A minibinder against a DUF7768 domain-containing protein

Target, a DUF7768 domain-containing protein: MINMAFEHKENEMKSRKLVYTASSKHFAYFKDHVSKFVIEQGYAPVSPWGVPYFMLDTVERNSLRETNNTYVEKADEVWAFGPISDGVLAEVLLAKKSKKPVKFFKIIKSRDIKEISKDEVEFEDGLEKHRNEL

Starting design, a helical minibinder of 66 residues: SIIKYLAFLFETLYIGAKHIAENAEDEEDIKEVKDIIKKMKKIYYQLKKLGASPELLEKYKKLIGI

Computed backbone of the complex, before any changes:
């Protein structure tokens, strides 16, 4: 392990494009690995699992949906990770309607995430019929 | 509810562990799966203490092999 003292320096404002990291709740285990991957690609991630993960059944559902939609609307790009759920599908379609770039990724394991084409995307049960909408 | 939250957390861990195990290649992957199973066991006993339904507890017990 490298043990380096943190050095505070004056903020030289380099900004990154913002990426909303859409993923099914069933793959929420990987949320931190996804965010790390996005940072390593040179982007700034915003994850749905930082806020709504702890608020299941404690926050009104439409308010959570509006929060996630706001992330989609404010992000520069939307990146979908893992199989497409109902919620992720809605977010991808909103991104496309807003003319935002959309990319798809497969989570192979914690440290192995790869970009894939929309033809390679997996869907949660019953959603495969929506492939042509991606 | 606390029971709903713990059940969600348990199932999230199970899906993560299963996915890693199916793609495991080295000792680090195996260790990660074992660590997840330990967390799942702790959550199972918390659910039992909180009075989660017998049906839920039986389902989860099978998933962790106890």
């Amino acid at each position: 392990m490298i043990n380096m003292a943190f050095e505070h320096k004056e903020n030289e404002m380099k900004s990154r494009k913002l990426v909303y990291t859409a993923s099914s709740k069933h793959f929420a285990y990987f949320k931190d690995h996804v965010s790390k991957f996005v940072i390593e690609q040179g982007y700034a991630p915003v994850s749905p699992w930082g806020v709504p993960y702890f608020m299941l059944d404690t926050v009104e559902r439409n308010s959570l949906r509006e929060t996630n939609n706001t992330y989609v609307e404010k992000a520069d790009e939307v990146w979908a990770f893992g199989p497409i759920s109902d919620g992720v599908l809605a977010e991808v379609l909103l991104a496309k309607k807003s003319k935002k770039p959309v990319k798809f990724f497969k989570i192979i394991k914690s440290r192995d995430i790869k970009e894939i084409s929309k033809d390679e995307v997996e869907f949660e049960d019953g959603l495969e019929k929506h492939r042509n909408e991606l | 509810s606390i029971i709903k939250y713990l059940a969600f957390l348990f199932e999230t861990l199970y899906i993560g562990a299963k996915h890693i195990a199916e793609n495991a290649e080295d000792e680090e992957d195996i260790k990660e799966v074992k660590d997840i199973i330990k967390k799942m066991k702790k959550i199972y006993y918390q659910l039992k203490k909180l009075g989660a339904s017998p049906e839920l507890l039986e389902k989860y017990k099978k998933l962790i092999g106890i």

The site lay mostly on target loops: an aromatic-rich stretch from K25 to F30, a patch around helical F54 that included L56 and D57, and a strand from I107 to K109 running into S110 and R111. The binder faced it with its first two helices and the loop between them. All structures here were modeled, so every effect on binding is a prediction rather than a measurement. Each round mutated the best design so far, called the parent.

Round 1. I20S and I36A were made together. Binder I20, in helix 1, had packed against target Y29 and F30, and I36, in helix 2, against Y29. The pair rendered the binder far less potent in the prediction, and the starting design remained the parent. The variant could not be placed confidently on the target. Both mutations removed hydrophobic bulk beside the same tyrosine, a plausible cause, though their shares could not be separated.

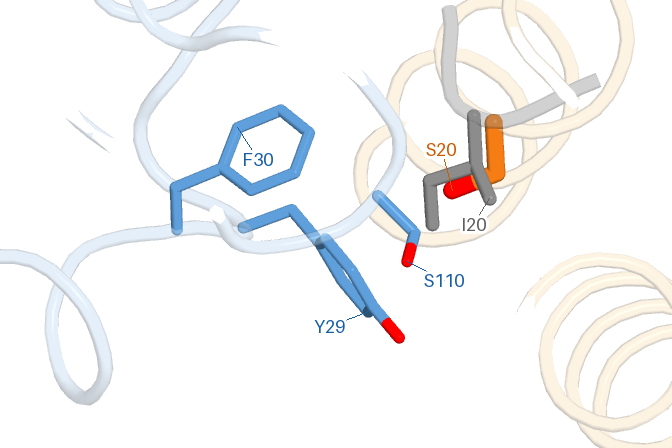
Binder I20S near target Y29, F30 and S110, with the old side chain gray, the new one orange and target residues blue. Throughout, dashed lines are the polar contacts of just the one model drawn; the text follows the consensus of the predictions, so the two can differ.

Round 2. E11D shortened an acidic side chain in helix 1 that had no consistent contact with the target. This variant was predicted to bind about as strongly as the parent and was not kept. The aspartate made no lasting contact either, so the interface presumably had little to gain or lose.

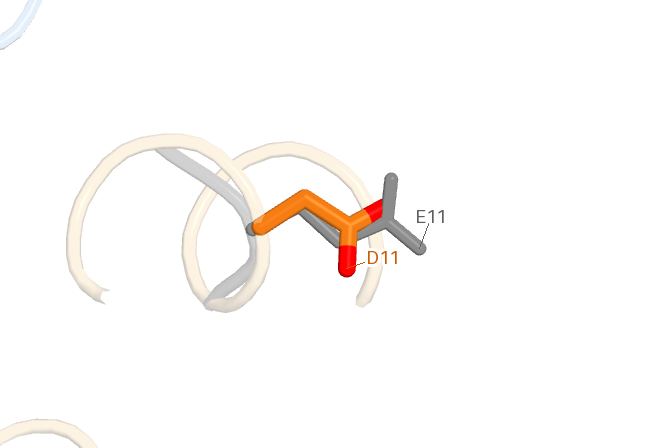
Binder E11D, with no target residue close enough to be drawn.

Round 3. T12S was paired with E28D. Binder T12 had rested against target A28 and Y29, while E28, in helix 2, had formed a salt bridge with target R111. With both introduced, the computed affinity held roughly steady, and the parent stayed. S12 only grazed its two neighbors, and D28 no longer engaged the target. Neither the threonine's methyl group nor that salt bridge appeared essential.

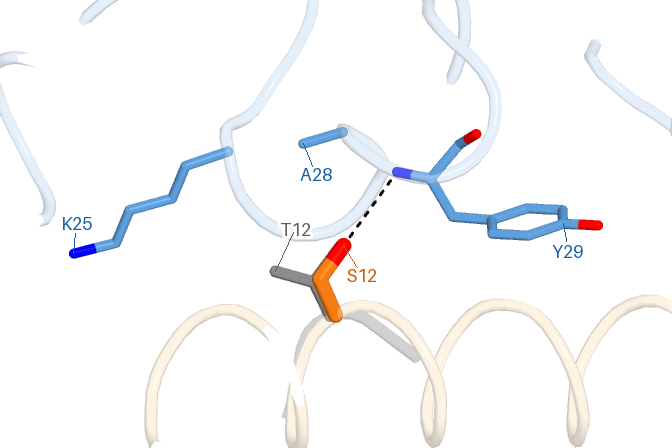
Binder T12S beside target K25, A28 and Y29.

Round 4. T12S was then made alone, trimming the side chain that lay against target A28 and Y29. The modeled effect was inconsequential, and the mutation was set aside. Serine again just brushed those residues. This argued against a large loss at position 12 having been masked by E28D in the previous round.

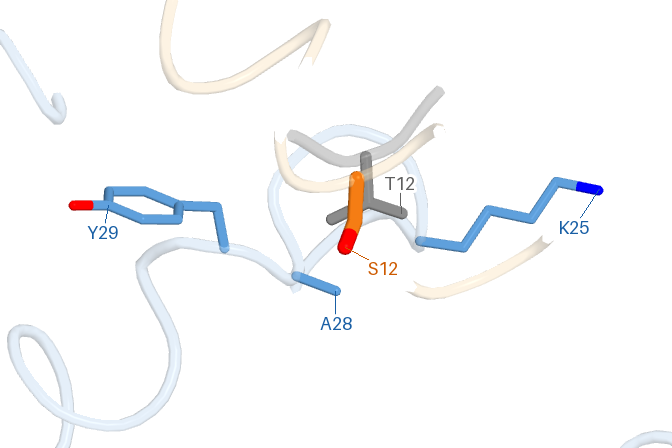
The single mutation T12S, with target K25, A28 and Y29.

Round 5. E32R and I36L both altered helix 2. Binder E32 had hydrogen-bonded to target Y29 and S110, and I36 had packed on Y29. Introducing them lowered predicted binding sharply, so neither was retained. No reliable bound arrangement emerged. Arginine replaced a hydrogen-bond acceptor with a positive charge near an already basic segment of the target, which seemed a likely problem, but leucine's different shape may also have mattered.

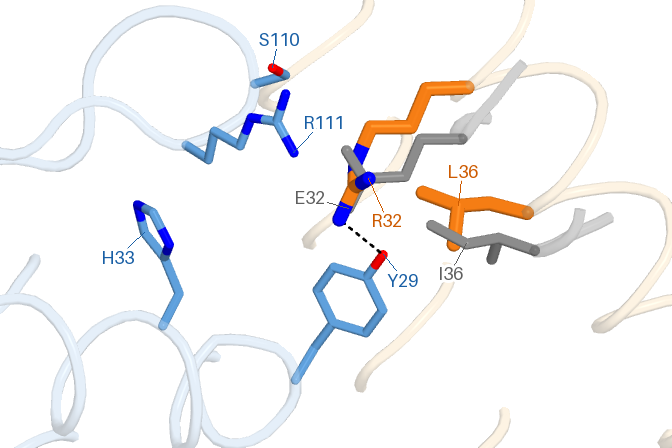
Binder E32R and I36L near target Y29, H33, S110 and R111.

Round 6. L9A was combined with E32L. Binder L9, in helix 1, had no regular target contact, whereas E32 bonded to target Y29 and S110. The mutations left the binder much less potent in the model, and both were dropped. Again the position of the binder was uncertain. Leucine, like arginine, cannot accept hydrogen bonds from those two hydroxyls, which strengthened the case for glutamate. Still, L9A could have disturbed the binder's own packing.

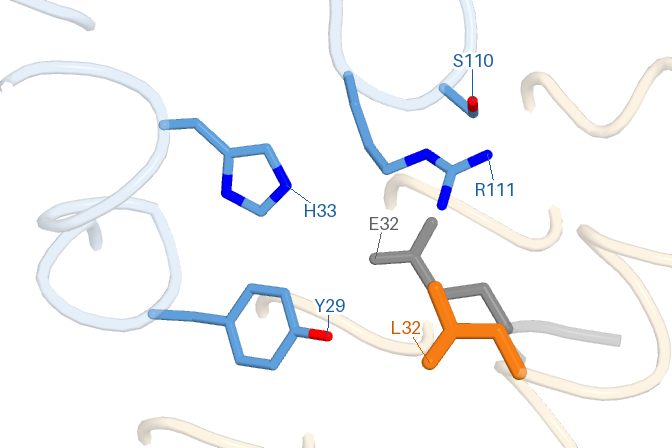
Binder E32L among target Y29, H33, S110 and R111.

Round 7. T12N put an amide where the binder's threonine had packed on target A28 and Y29. The variant was expected to bind about as well as the parent, which stayed in place. N12 hydrogen-bonded to the backbone of target K25, A28 and Y29. Such bonds replace ones that both partners could make with water, which may be why they brought no net gain.

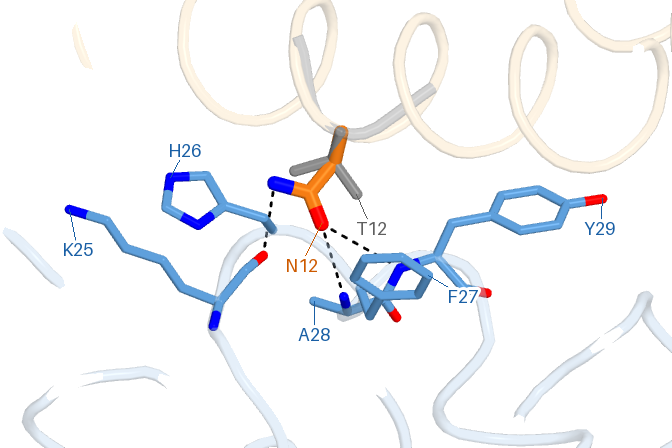
Binder T12N alongside the target loop from K25 to Y29.

Round 8. E28Y and I36P replaced the binder's salt-bridge partner for target R111 and the isoleucine against target Y29. With these in place, the predicted affinity fell steeply, and they were discarded. Y28 both packed on and hydrogen-bonded to R111, and P36 still touched Y29, but binder E32 lost its bond to Y29. Since the R111 salt bridge had seemed dispensable, suspicion fell on proline distorting helix 2, although neither mutation was tested alone.

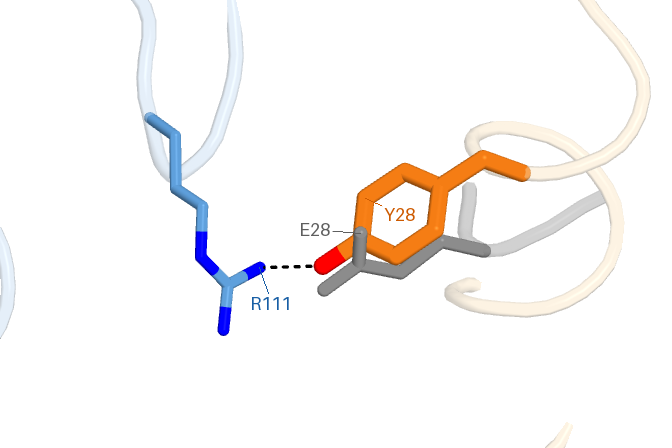
Binder E28Y next to target R111.

Round 9. D29A removed the helix 2 carboxylate that had formed a salt bridge with target K109. The computed effect was severely detrimental, and the parent was unchanged. The model gave no trustworthy placement for the binder. This time the loss belonged to a single mutation, suggesting that pairing D29 with the lysine helped hold the complex together.

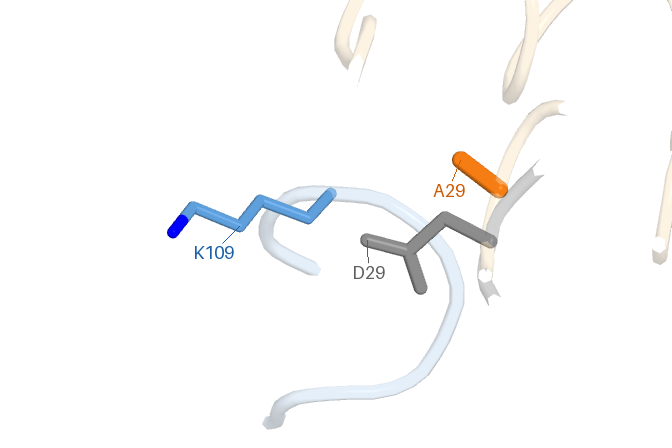
Binder D29A opposite target K109.

Round 10. T12Q came with H19S, both in helix 1. Binder T12 had contacted target A28 and Y29; H19 had packed on F27 and F30 and hydrogen-bonded to the backbone of I107 and I108. Introducing the pair left predicted binding essentially intact, and it was not adopted. Q12 lay against target H26, A28 and Y29 and bonded to the Y29 backbone, while S19 kept only the F30 contact and the I108 bond. Binder I15 also reached target F27, and binder I20 and N23 reached K109, so gains may have offset losses.

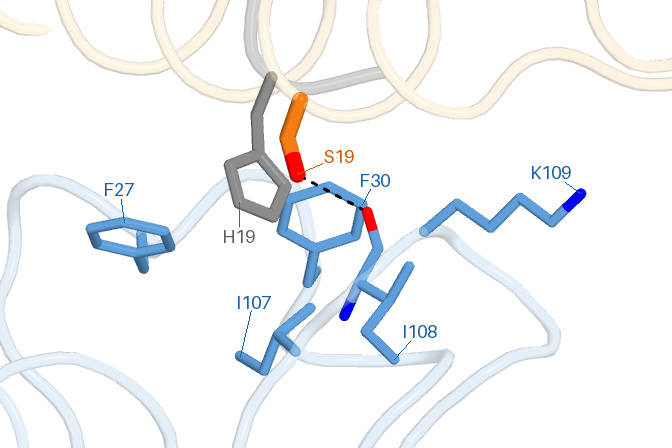
Binder H19S with target F27, F30, I107, I108 and K109.

Round 11. E25M and D29E changed both binder residues that formed salt bridges with target K109, one in the loop and one in helix 2. They made the binder less potent in the prediction and were not carried forward. M25 had no stable contact, while E29 kept a salt bridge and packed on the lysine. Nearby contacts rearranged: binder H19 and N23 lost their bonds to the target I108 backbone and touched K109, and binder I20 traded target Y29 for S110. The longer acid may have shifted the fit, though the missing loop charge could have contributed.

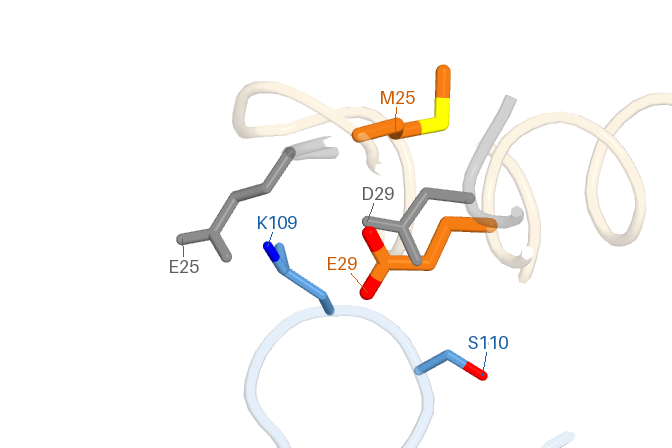
Binder D29E and E25M near target K109 and S110.

Round 12. Y14N and G16A both lay in helix 1. Binder Y14 had no persistent target contact, and G16 had only skimmed target Y29 and F30. This variant was predicted to bind more strongly and became the new parent. A16 packed on both rings, binder I20 gave up its Y29 contact, and N14 stayed clear of the target. Alanine could both fill a small gap and steady the helix, making it the likelier contributor, but it was never tried without Y14N.

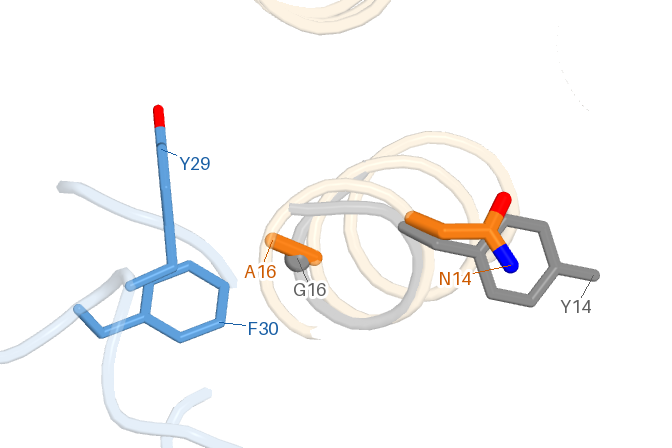
Binder G16A and Y14N, with target Y29 and F30.

Round 13. I15T placed a smaller, more polar residue where the binder's isoleucine had packed on target H26. With threonine there, the modeled affinity fell, and I15 was retained. T15 made only glancing contact with target H26 and F27. It probably offered too little nonpolar surface to cover those rings.

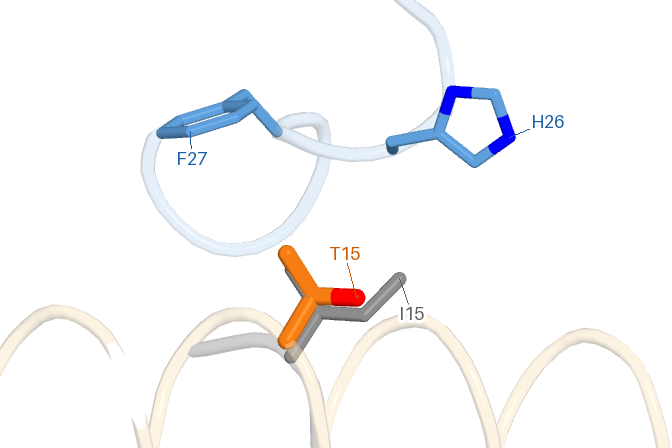
Binder I15T beside target H26 and F27.

Round 14. H19L replaced the binder histidine that packed on target F27 and F30 and bonded to the backbone of I107 and I108. The predicted effect was beneficial, and the mutation joined the parent. L19 packed against target F30, I107 and I108. Binder T12 gained contact with target H26, binder I15 with F27, and binder N23 made a backbone hydrogen bond to K109. Leucine seemingly suited these hydrophobic surroundings better than a polar group did, and the histidine's hydrogen bonds proved expendable in the model.

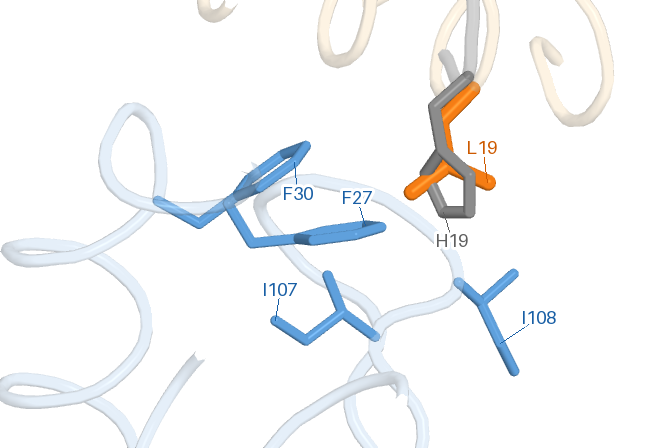
Binder H19L among target F27, F30, I107 and I108.

Round 15. T12I and L13H changed adjacent residues in helix 1. In the current parent, T12 packed on target H26 and L13 on target Y29. Introducing them raised predicted binding, and both were carried forward. I12 contacted target A28 as well as H26, and H13 maintained the contact with Y29. Extra nonpolar packing at position 12 would fit with serine, asparagine and glutamine having shown no gain there, but histidine against the tyrosine ring could also have helped.

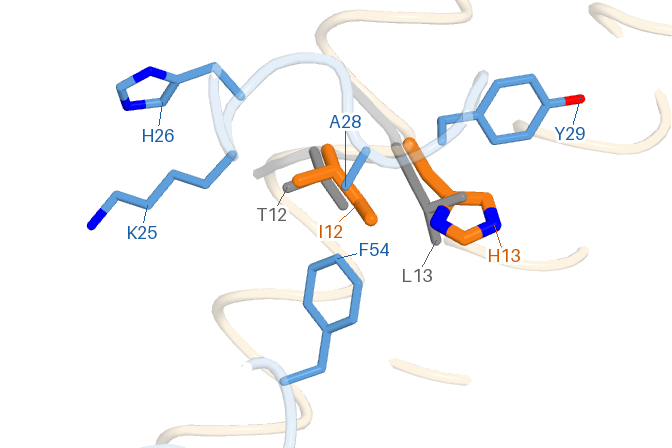
Binder T12I and L13H with target K25, H26, A28, Y29 and F54.

Round 16. F8Y was paired with E25R. Binder F8 had packed on target K25 and F54, and binder E25 had formed a salt bridge with target K109. The pair left the binder neither more nor less potent in the prediction, and the parent stood. Y8 bonded to the target K25 backbone and packed on K25 and L56, but neither it nor binder Y5 now packed on F54. R25 scarcely reached K109. The loop's salt bridge thus appeared less important than that of D29, unless F8Y compensated for its loss.

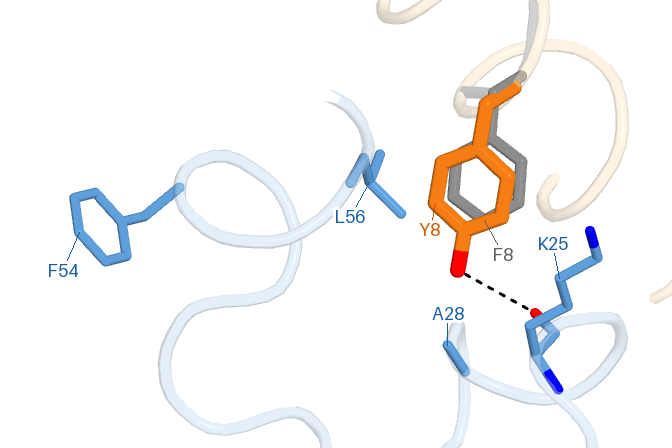
Binder F8Y near target K25, A28, F54 and L56.

The best design came from round 15 and carried T12I, L13H, Y14N, G16A and H19L. It was predicted to bind far better than the start, with a confidently modeled interface that also included a salt bridge from binder K4 to target D57.

Final design: SIIKYLAFLFEIHNIAAKLIAENAEDEEDIKEVKDIIKKMKKIYYQLKKLGASPELLEKYKKLIGI

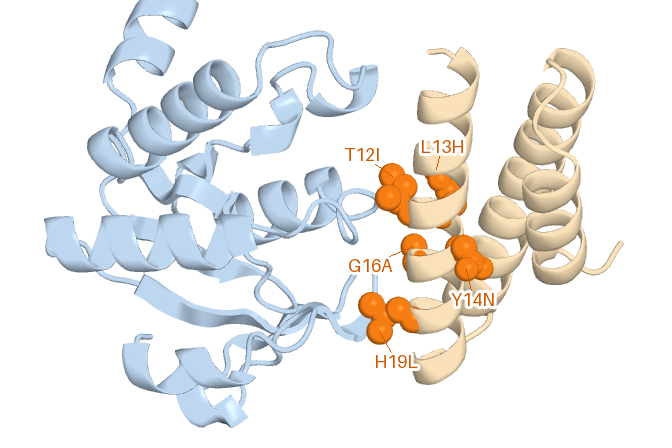
The final complex, with the target pale blue, the binder pale orange and side chains differing from the start as orange spheres.

For this target, the predictions favored a largely nonpolar face on helix 1: isoleucine at binder position 15 against target H26 and F27, and leucine at 19 against F30, I107 and I108. Alanine at 16, isoleucine at 12 and histidine at 13 fitted along the same aromatic loop, though each was supported only as part of a pair. Binder Y5 and F8 covered target F54, and N23 bonded to the target strand.

On helix 2, the predictions most clearly favored aspartate at 29, facing target K109. They also supported keeping E32 for target Y29 and S110, along with hydrophobic I20 and I36, although these were only mutated in combinations. The acids at binder positions 25 and 28 looked more negotiable, and extra hydrogen bonds from position 12 brought no predicted benefit. The changes to avoid, on this evidence, were removing the carboxylates at 29 or 32, putting a small polar residue at 15, shrinking 20 and 36 together, and placing proline within helix 2.